Target, a DUF1491 domain-containing protein from Hyphomicrobiales: MVRLTSDFWVSALIRKVEGAGGFAYLARRGAGEAGAIFVRVSGCSGRSDLYAPAPQASYDDEADGERRFQRILHEADDLAIGERMEREIRFDPDLWLVELENIGATAEFLALAPEN

Starting antibody Fv, numbered sequentially along each chain: VH: EVKLHQSGAELVNPGASVKISCKAPGYTITDYLIEWVKQRPGHGLEWIGEIDPETGRTNYNEKFKDKATFTADTSSNTAYMQLSSLTSDDSAVYYCAKSSFSYWGQGTTVTVSS VL: DIELTQSPSSMYASLGERVTITCKASQDNVLWMNWFQQKPGKSPKTLIYHADKLMDGVPSRFSGSGSGQDYSLIISSLEFEDMGIYYCLQTGPTTDTFGGGTKLELK

The predicted pose of the binder on its target:
């Protein structure tokens, strides 16, 4: 089975979050077929975690092409998120950014790469 | 304290090169871009370009790509801009800034003698 | 690439007056619009990031607005310390561009 396009994957994420009572916002549309997907998860303090696509080396050999994410900023303010996303966009203008709020446990919505 | 600290003023001869440093003691430079800006006396601000210190990738304003060269030394948390083949048009204040220009260096004045 | 037209190039304003400075982009693919204040002999100081977000420590009389191609910086009630030169900056997909600046003078 072919991996979901970025457009469909983002749409599915948004529906899943909203169906669970959270808020999801598409902050930046990228390339529909294969654009890299970044996810901002905001907490109640006004601080956010930022997730990037995990490096390929963090997948096991039997992965079914599931998109995995690595946290690249933890409890960052809005300015730090914007500064980091400028860096990412400048060298990958096809990326997507989805912003999530009120989602409880991030692992219920994003497949997270092992950190250690 | 999140400030960028630049090297001091330079007085240089035409045709020489100068290297300006930009230290970031308040954060790790590999997480963000470092931006470089020129301001001539009585003129506005002009974007020179940027470097991603983690990868060494650079992005230059076309006007400056034969004038400026960016490098970074991650072990000293320092970015550099070298200006080459200096002329009187290169006399200016030069700034470094964090990406999105949230914080600026204090500026480095370069004066090219006539 | 994106050009910014900043208006006016200079202006006089009275204490307590509402001041509006505009910045128009040549294209609507601006990622971020930022606003800066520069006083003589000083480096620029960031006032507004991402069009409408106030930097910490910046007085609440400053605000920003706009999207697409049209952006504004507003000073709701001018104070003496607000004299200086104001710049907009766009961050686009590949390049950054500064506006030409606005010199704000009292009276």
């Amino acid at each position: 089975m072919v991996r979901l396009t970025s457009d469909f994957w983002v749409s599915a994420l948004i529906r899943k979050v909203e169906g669970a009572g959270g808020f999801a916002y598409l902050a930046r549309r990228g390339a529909g077929e294969a654009g890299a997907i970044f996810v901002r998860v905001s907490g109640c303090s006004g601080r956010s975690d930022l997730y990037a696509p995990a490096p390929q080396a963090s997948y096991d050999d039997e992965a079914d092409g599931e998109r995995r994410f690595q946290r690249i900023l933890h409890e960052a303010d809005d300015l730090a998120i914007g500064e980091r996303m400028e860096r990412e966009i400048r060298f990958d203008p096809d990326l997507w950014l989805v912003e999530l709020e009120n989602i409880g446990a991030t692992a219920e919505f994003l497949a997270l790469a092992p950190e250690n | 304290e999140v400030k960028l600290h630049q090297s001091g003023a330079e007085l240089v001869n035409p045709g020489a090169s100068v290297k300006i440093s930009c230290k970031a003691p308040g954060y790790t430079i590999t997480d963000y871009l470092i931006e470089w800006v020129k301001q001539r006396p009585g003129h506005g601000l002009e974007w020179i370009g940027e470097i991603d210190p983690e990868t060494g990738r650079t992005n230059y304003n076309e006007k400056f790509k034969d004038k400026a060269t960016f490098t970074a030394d991650t072990s000293s948390n320092t970015a550099y801009m070298q200006l080459s083949s200096l002329t009187s048009d290169d006399s200016a204040v030069y700034y470094c800034a964090k990406s999105s220009f949230s914080y600026w260096g204090q500026g480095t004045t370069v004066t090219v003698s006539s | 690439d994106i050009e910014l037209t900043q208006s006016p190039s200079s202006m006089y304003a009275s204490l307590g007056e509402r001041v509006t400075i505009t910045c128009k982009a040549s294209q609507d693919n601006v990622l971020w619009m930022n606003w800066f204040q520069q006083k003589p002999g000083k480096s620029p100081k960031t006032l507004i990031y991402h069009a409408d977000k106030l930097m910490d420590g910046v007085p609440s009389r400053f605000s920003g607005s706009g999207s697409g191609q049209d952006y504004s910086l507003i000073i709701s009630s001018l104070e003496f310390e607000d004299m200086g030169i104001y710049y907009c900056l766009q961050t686009g997909p590949t390049t950054d561009t500064f506006g030409g600046g606005t010199k704000l003078e009292l009276k």

The site is mainly a helical stretch of the target from Asp78 to Phe91. It mixes acidic residues (Asp78, Glu83, Glu86), arginines (Arg84, Arg87, Arg90) and hydrophobic residues (Leu79, Ile89, Phe91). All structures and effects on binding here come from a prediction model, not from measurement. Each mutant is built on the best design so far and compared with it, and only improvements are kept.

## Mutant 1

What do heavy D31S and light D96N do? Heavy Asp31 hydrogen-bonds through its backbone to target Arg87, and light Asp96 forms a salt bridge with target Arg90.

Prediction: The mutant scores level with the starting design. Ser31 keeps the backbone bond, while Asn96 and the light Thr95 backbone hydrogen-bond to Arg90. Neutral partners may be enough to replace that salt bridge.

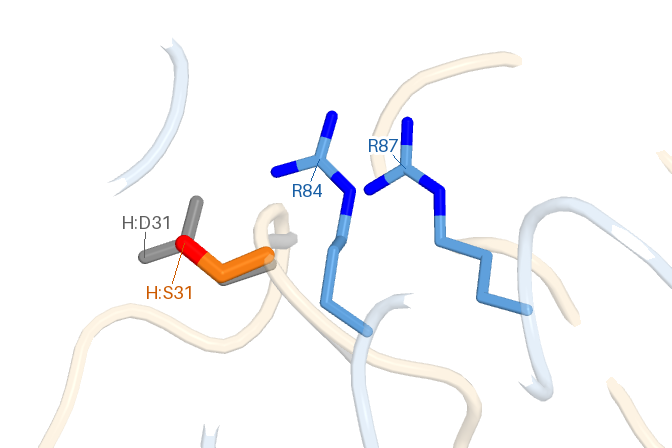
Heavy D31S with target Arg84 and Arg87; in close-ups the old side chain is gray, the new one orange and the target blue. Throughout, dashed lines are the polar contacts of just the one model drawn; a bond that most other predictions lack is treated as absent in the text.

## Mutant 2

How do light K53R and T95Y fare? Lys53 rests against target Asp78, and Thr95 only grazes target Arg90.

Prediction: Predicted affinity is essentially unchanged. Arg53 forms a salt bridge with Asp78, perhaps too exposed to add much, and Tyr95 stays peripheral.

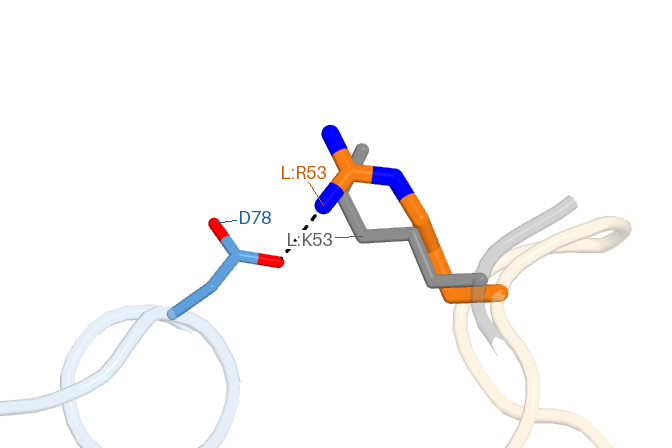
Light K53R with target Asp78.

## Mutant 3

What about heavy D52Q with light Y49H and T91Y? Asp52 pairs with target Arg87 and touches Phe91, framework Tyr49 covers target Leu79, and Thr91 meets target Glu86.

Prediction: The mutant underperforms badly in silico and cannot be placed reliably. Lost charge at heavy 52, less cover for Leu79 or crowding at light 91 could each contribute.

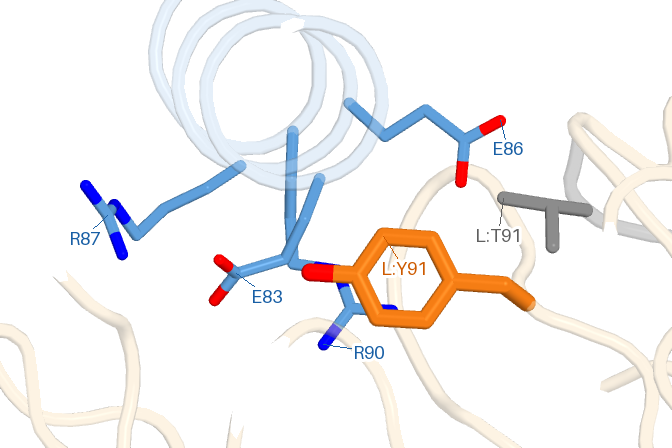
Light T91Y with target Glu83, Glu86, Arg87 and Arg90.

## Mutant 4

What follows from heavy L33F with light Y49Q and D96G? Leu33 lies against target Arg87 and Phe91, Tyr49 against Leu79, and Asp96 pairs with Arg90.

Prediction: Predicted affinity falls sharply, and the pose is uncertain. Glutamine may cover Leu79 poorly, and glycine offers Arg90 no side chain, but neither is tested alone.

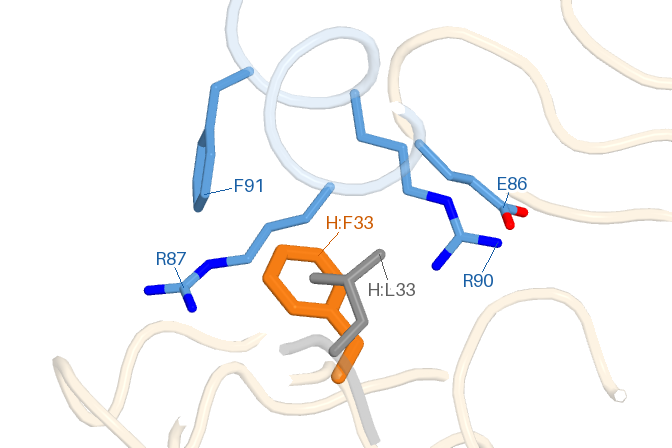
Heavy L33F with target Glu86, Arg87, Arg90 and Phe91.

## Mutant 5

What if heavy L33M joins light T94N? Leu33 contacts target Arg87 and Phe91, and the Thr94 backbone bonds to target Arg90.

Prediction: The score barely moves. Both new residues keep these contacts, although some nearby packing is lost. Flexible, hydrophobic methionine seems a fair substitute for leucine, and a backbone bond needs no particular side chain.

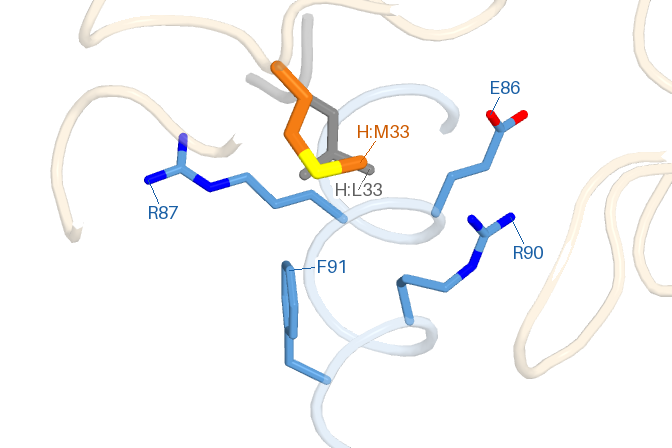
Heavy L33M with target Glu86, Arg87, Arg90 and Phe91.

## Mutant 6

How do heavy R57E and S100F compare? Arg57 leans on target Phe91, and Ser100 hydrogen-bonds to target Glu86 through both backbone and side chain.

Prediction: No clear change in affinity is expected. Glu57 still meets Phe91, so charge appears unimportant there. Phe100 keeps the backbone bond and lies along target Gly82, Glu83 and Glu86, possibly offsetting the lost hydroxyl.

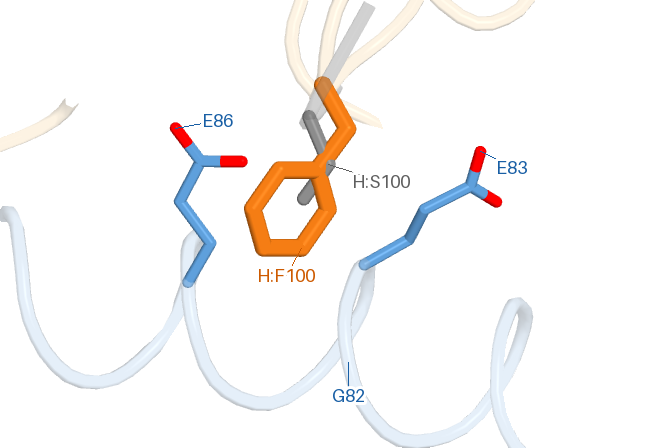
Heavy S100F with target Gly82, Glu83 and Glu86.

## Mutant 7

What comes of heavy D52Y and Y103N? Asp52 forms a salt bridge with target Arg87, while Tyr103 just brushes target Leu79.

Prediction: The mutant scores far below the starting design, with no dependable binding mode. Replacing a compact acid with a bulky ring beside Arg87 is a plausible cause, though Tyr103 might support its loop.

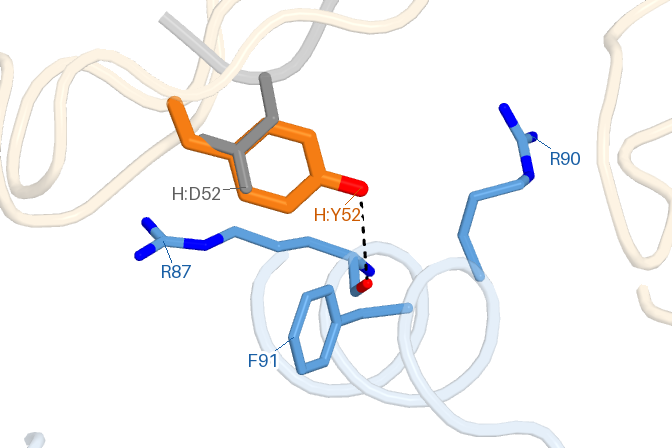
Heavy D52Y with target Arg87, Arg90 and Phe91.

## Mutant 8

What happens with heavy E35N and D52W plus light T91E? Glu35 has no lasting target contact, Asp52 pairs with target Arg87, and Thr91 touches target Glu86.

Prediction: The combination is expected to reduce affinity, and its placement is unresolved. Tryptophan cannot form the salt bridge, and light Glu91 might repel Glu86.

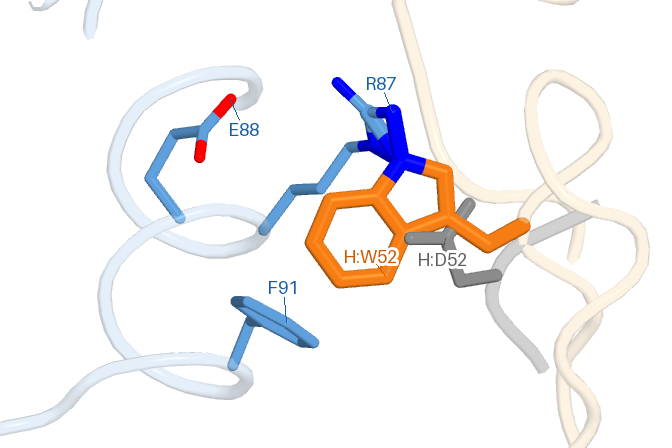
Heavy D52W with target Arg87, Glu88 and Phe91.

## Mutant 9

Where do heavy Y32R and S100F with light G92S lead? Tyr32 lies against target Glu83 and Arg84, Ser100 bonds to Glu86, and Gly92 skims Arg90.

Prediction: The mutant is much inferior by the score and lacks a trustworthy pose. S100F is tolerated in mutant 6, so suspicion falls on the other two, especially a positive charge introduced near target Arg84.

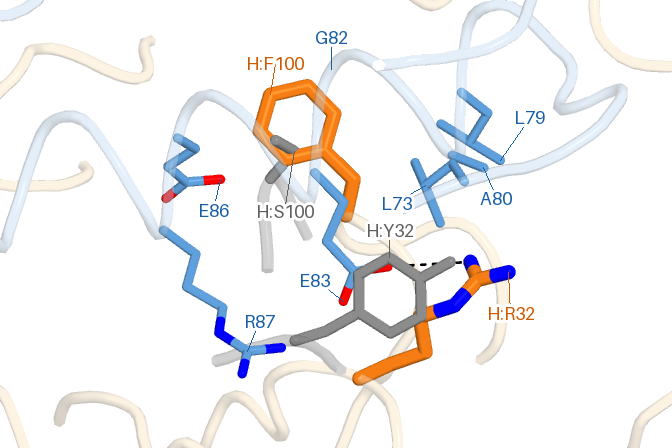
Heavy Y32R and S100F with target residues including Glu83, Glu86 and Arg87.

## Mutant 10

What do heavy D31T and light Y49H and K53M bring? The Asp31 backbone bonds to target Arg87, Tyr49 covers Leu79, and Lys53 touches Asp78.

Prediction: Predicted affinity falls, and the model cannot settle on a pose. Smaller, more polar histidine may suit Leu79 less well, while methionine removes a positive charge near Asp78.

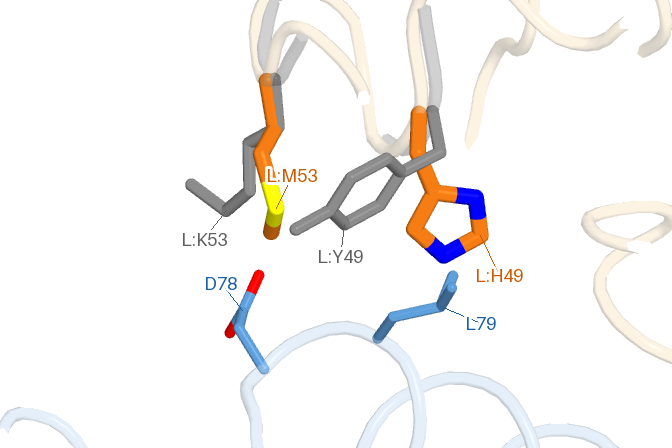
Light Y49H and K53M, overlaid on the earlier pose, with target Asp78 and Leu79.

## Mutant 11

How about heavy Y32K and D52F with light Y49N? Tyr32 contacts target Glu83 and Arg84, Asp52 contacts Arg87 and Phe91, and Tyr49 contacts Leu79.

Prediction: The mutant underperforms by a wide margin in silico, with no reliable complex. It removes two aromatic contacts and a salt bridge together, so the cause cannot be singled out.

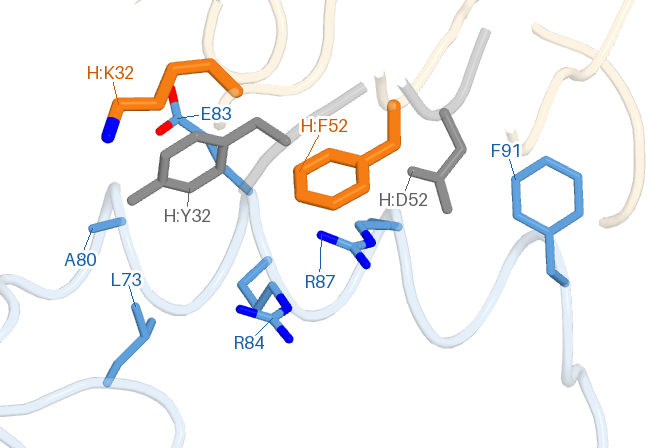
Heavy Y32K and D52F, overlaid on the earlier pose, with target residues including Glu83, Arg84, Arg87 and Phe91.

## Mutant 12

What results from heavy Y32F with light G92F and D96S? Tyr32 rests on target Glu83 and Arg84, Gly92 hardly reaches Arg90, and Asp96 forms a salt bridge with it.

Prediction: The mutant outperforms the starting design in silico and becomes the best design so far. Phe32 has no persistent target contact. Arg90 now hydrogen-bonds to Ser96 and the backbones of light Phe92 and Thr95, loses its bond to light Thr94, and touches heavy Leu33. A better fit around Arg90 may explain the gain, but no single mutation can be credited.

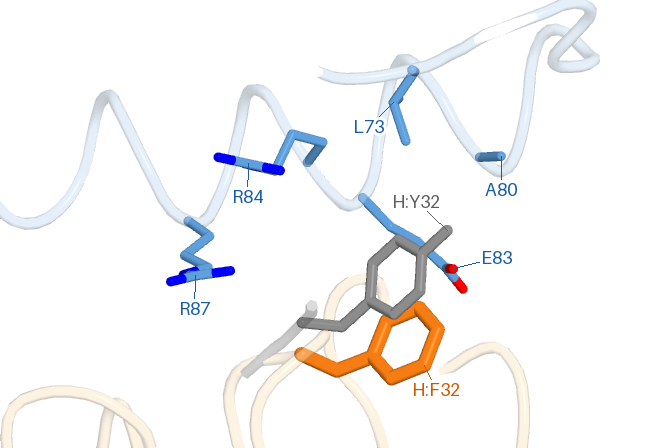
Heavy Y32F with target Leu73, Ala80, Glu83, Arg84 and Arg87.

## Mutant 13

What is the effect of heavy L33A and D52S? Leu33 now contacts target Arg87, Arg90 and Phe91, while Asp52 pairs with Arg87 and touches Phe91.

Prediction: The mutant scores below the best design so far. Ala33 reaches only Arg87, which Ser52 scarcely touches. New polar contacts to target Arg84 and Glu86 apparently cannot make up for the lost packing, salt bridge and two backbone bonds.

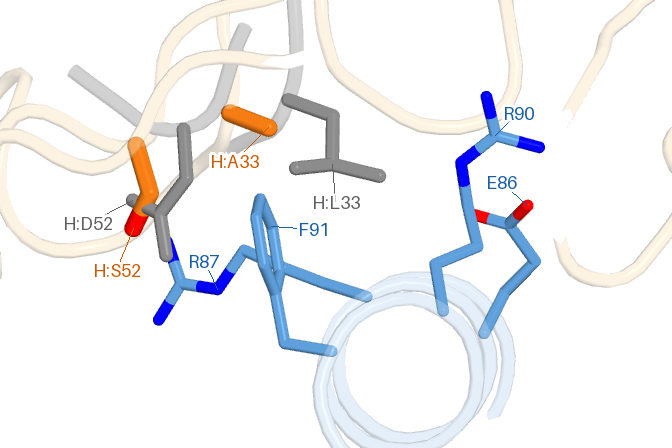
Heavy L33A and D52S with target Glu86, Arg87, Arg90 and Phe91.

## Mutant 14

How does CDR-H3 respond to heavy S99K, S100M and S102R? Ser99 grazes target Glu83 and Glu86, Ser100 bonds to Glu86, and Ser102 touches Leu79 and bonds to Glu83.

Prediction: Affinity is expected to drop. Lys99 pairs with target Glu83, Arg102 pairs with Glu86, and Met100 lies against Glu86 and Arg90. However, the serine hydrogen bonds disappear, heavy Lys98 loses Glu83, and light Tyr49 leaves Leu79. The longer side chains seem to displace existing contacts.

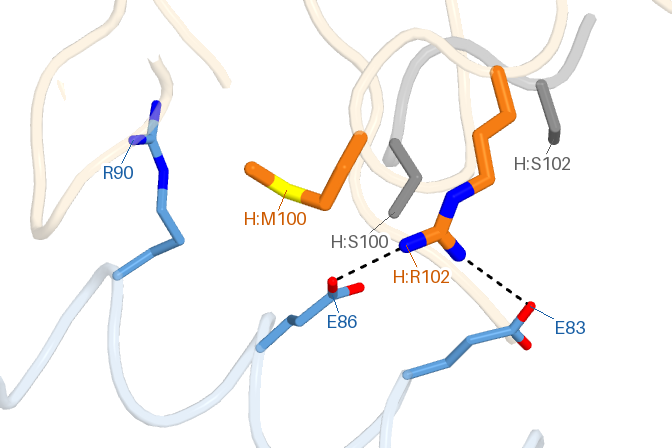
Heavy S100M and S102R with target Glu83, Glu86 and Arg90, the old binder overlaid on the new pose.

## Mutant 15

What do light W32Y and P93V change? Trp32 lies against target Glu86, and light Pro93 brushes target Arg28, Ile89 and Arg90.

Prediction: The mutant roughly ties with the best design so far. Tyr32 keeps the Glu86 contact, and Val93 touches target Pro93. Either aromatic ring seems adequate at light 32.

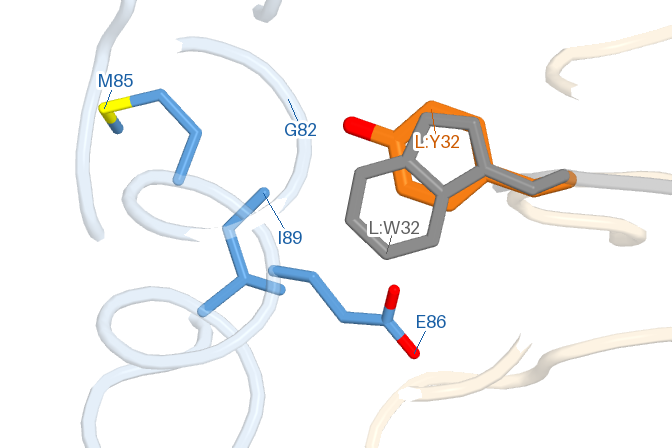
Light W32Y with target Gly82, Met85, Glu86 and Ile89.

## Mutant 16

What of heavy L33K and D52E with light S96R? Leu33 contacts target Arg87, Arg90 and Phe91, Asp52 pairs with Arg87, and Ser96 bonds to Arg90.

Prediction: Predicted affinity falls steeply, leaving the pose in doubt. Lys33 and Arg96 probably repel the target arginines, which obscures whether the longer acid at heavy 52 is acceptable.

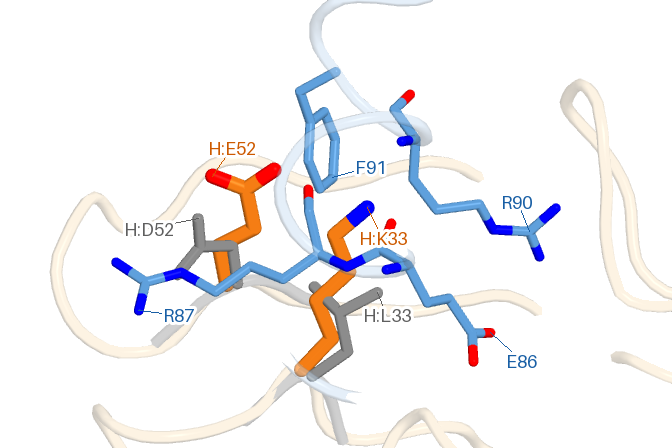
Heavy L33K and D52E, overlaid on the earlier pose, with target Glu86, Arg87, Arg90 and Phe91.

## Mutant 17

How do heavy K98R and light M33S perform? Lys98 forms a salt bridge with target Glu83, and Met33 has no regular target contact.

Prediction: The mutant is far superior by the score, and both mutations are kept. Arg98 retains the salt bridge, and Ser33 remains out of contact. Heavy Asp31 now pairs with target Arg84, and heavy Phe32 settles against Ala80 and Arg84, while light Thr95 loses its bond to Arg90. Arginine's broader charged group may help seat neighbouring CDR-H1, but an indirect effect of M33S is also possible.

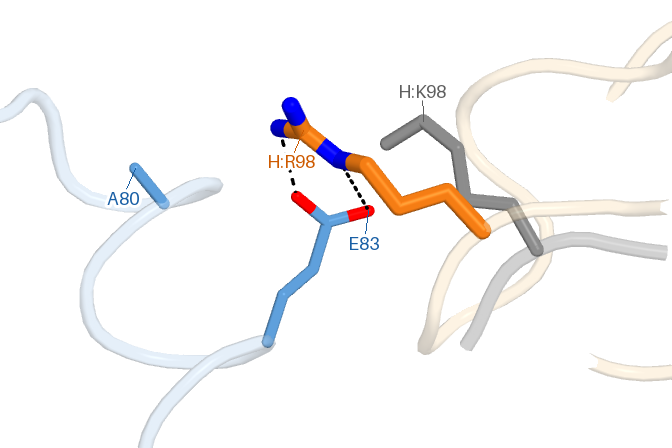
Heavy K98R with target Ala80 and Glu83.

## The final design

Mutant 17 is the best overall, carrying heavy Y32F and K98R with light M33S, G92F and D96S. It scores far above the start, and its predicted interface is moderately confident.

Final sequence: VH: EVKLHQSGAELVNPGASVKISCKAPGYTITDFLIEWVKQRPGHGLEWIGEIDPETGRTNYNEKFKDKATFTADTSSNTAYMQLSSLTSDDSAVYYCARSSFSYWGQGTTVTVSS VL: DIELTQSPSSMYASLGERVTITCKASQDNVLWSNWFQQKPGKSPKTLIYHADKLMDGVPSRFSGSGSGQDYSLIISSLEFEDMGIYYCLQTFPTTSTFGGGTKLELK

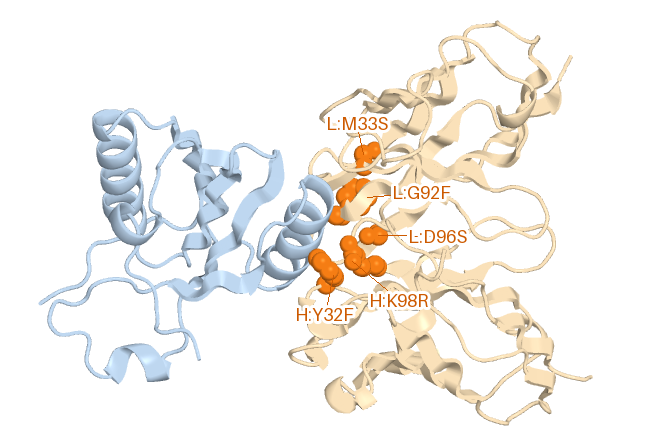
The final complex, with the target pale blue, the binder pale orange and the mutated side chains as orange spheres.

## What does this target want from a binder?

The predictions favor acids facing the target's arginines: heavy Asp31 for Arg84, heavy Asp52 and Glu54 for Arg87, and heavy Glu50 for Arg90. Arg90 also accepts neutral hydrogen bonds from light Ser96 and the CDR-L3 backbone. Target Glu83 and Glu86 are matched by heavy Arg98, light His50 and the small serines at heavy 100 and 102.

For packing, they favor an aromatic ring at position 32 of each chain, leucine or methionine at heavy 33, and light Tyr49 over target Leu79.

They disfavor positive charges at heavy 32, heavy 33 or light 96, and several long side chains added together in CDR-H3. Every mutant that replaces heavy Asp52 or light Tyr49 scores lower, so both are best retained, although neither is ever changed alone.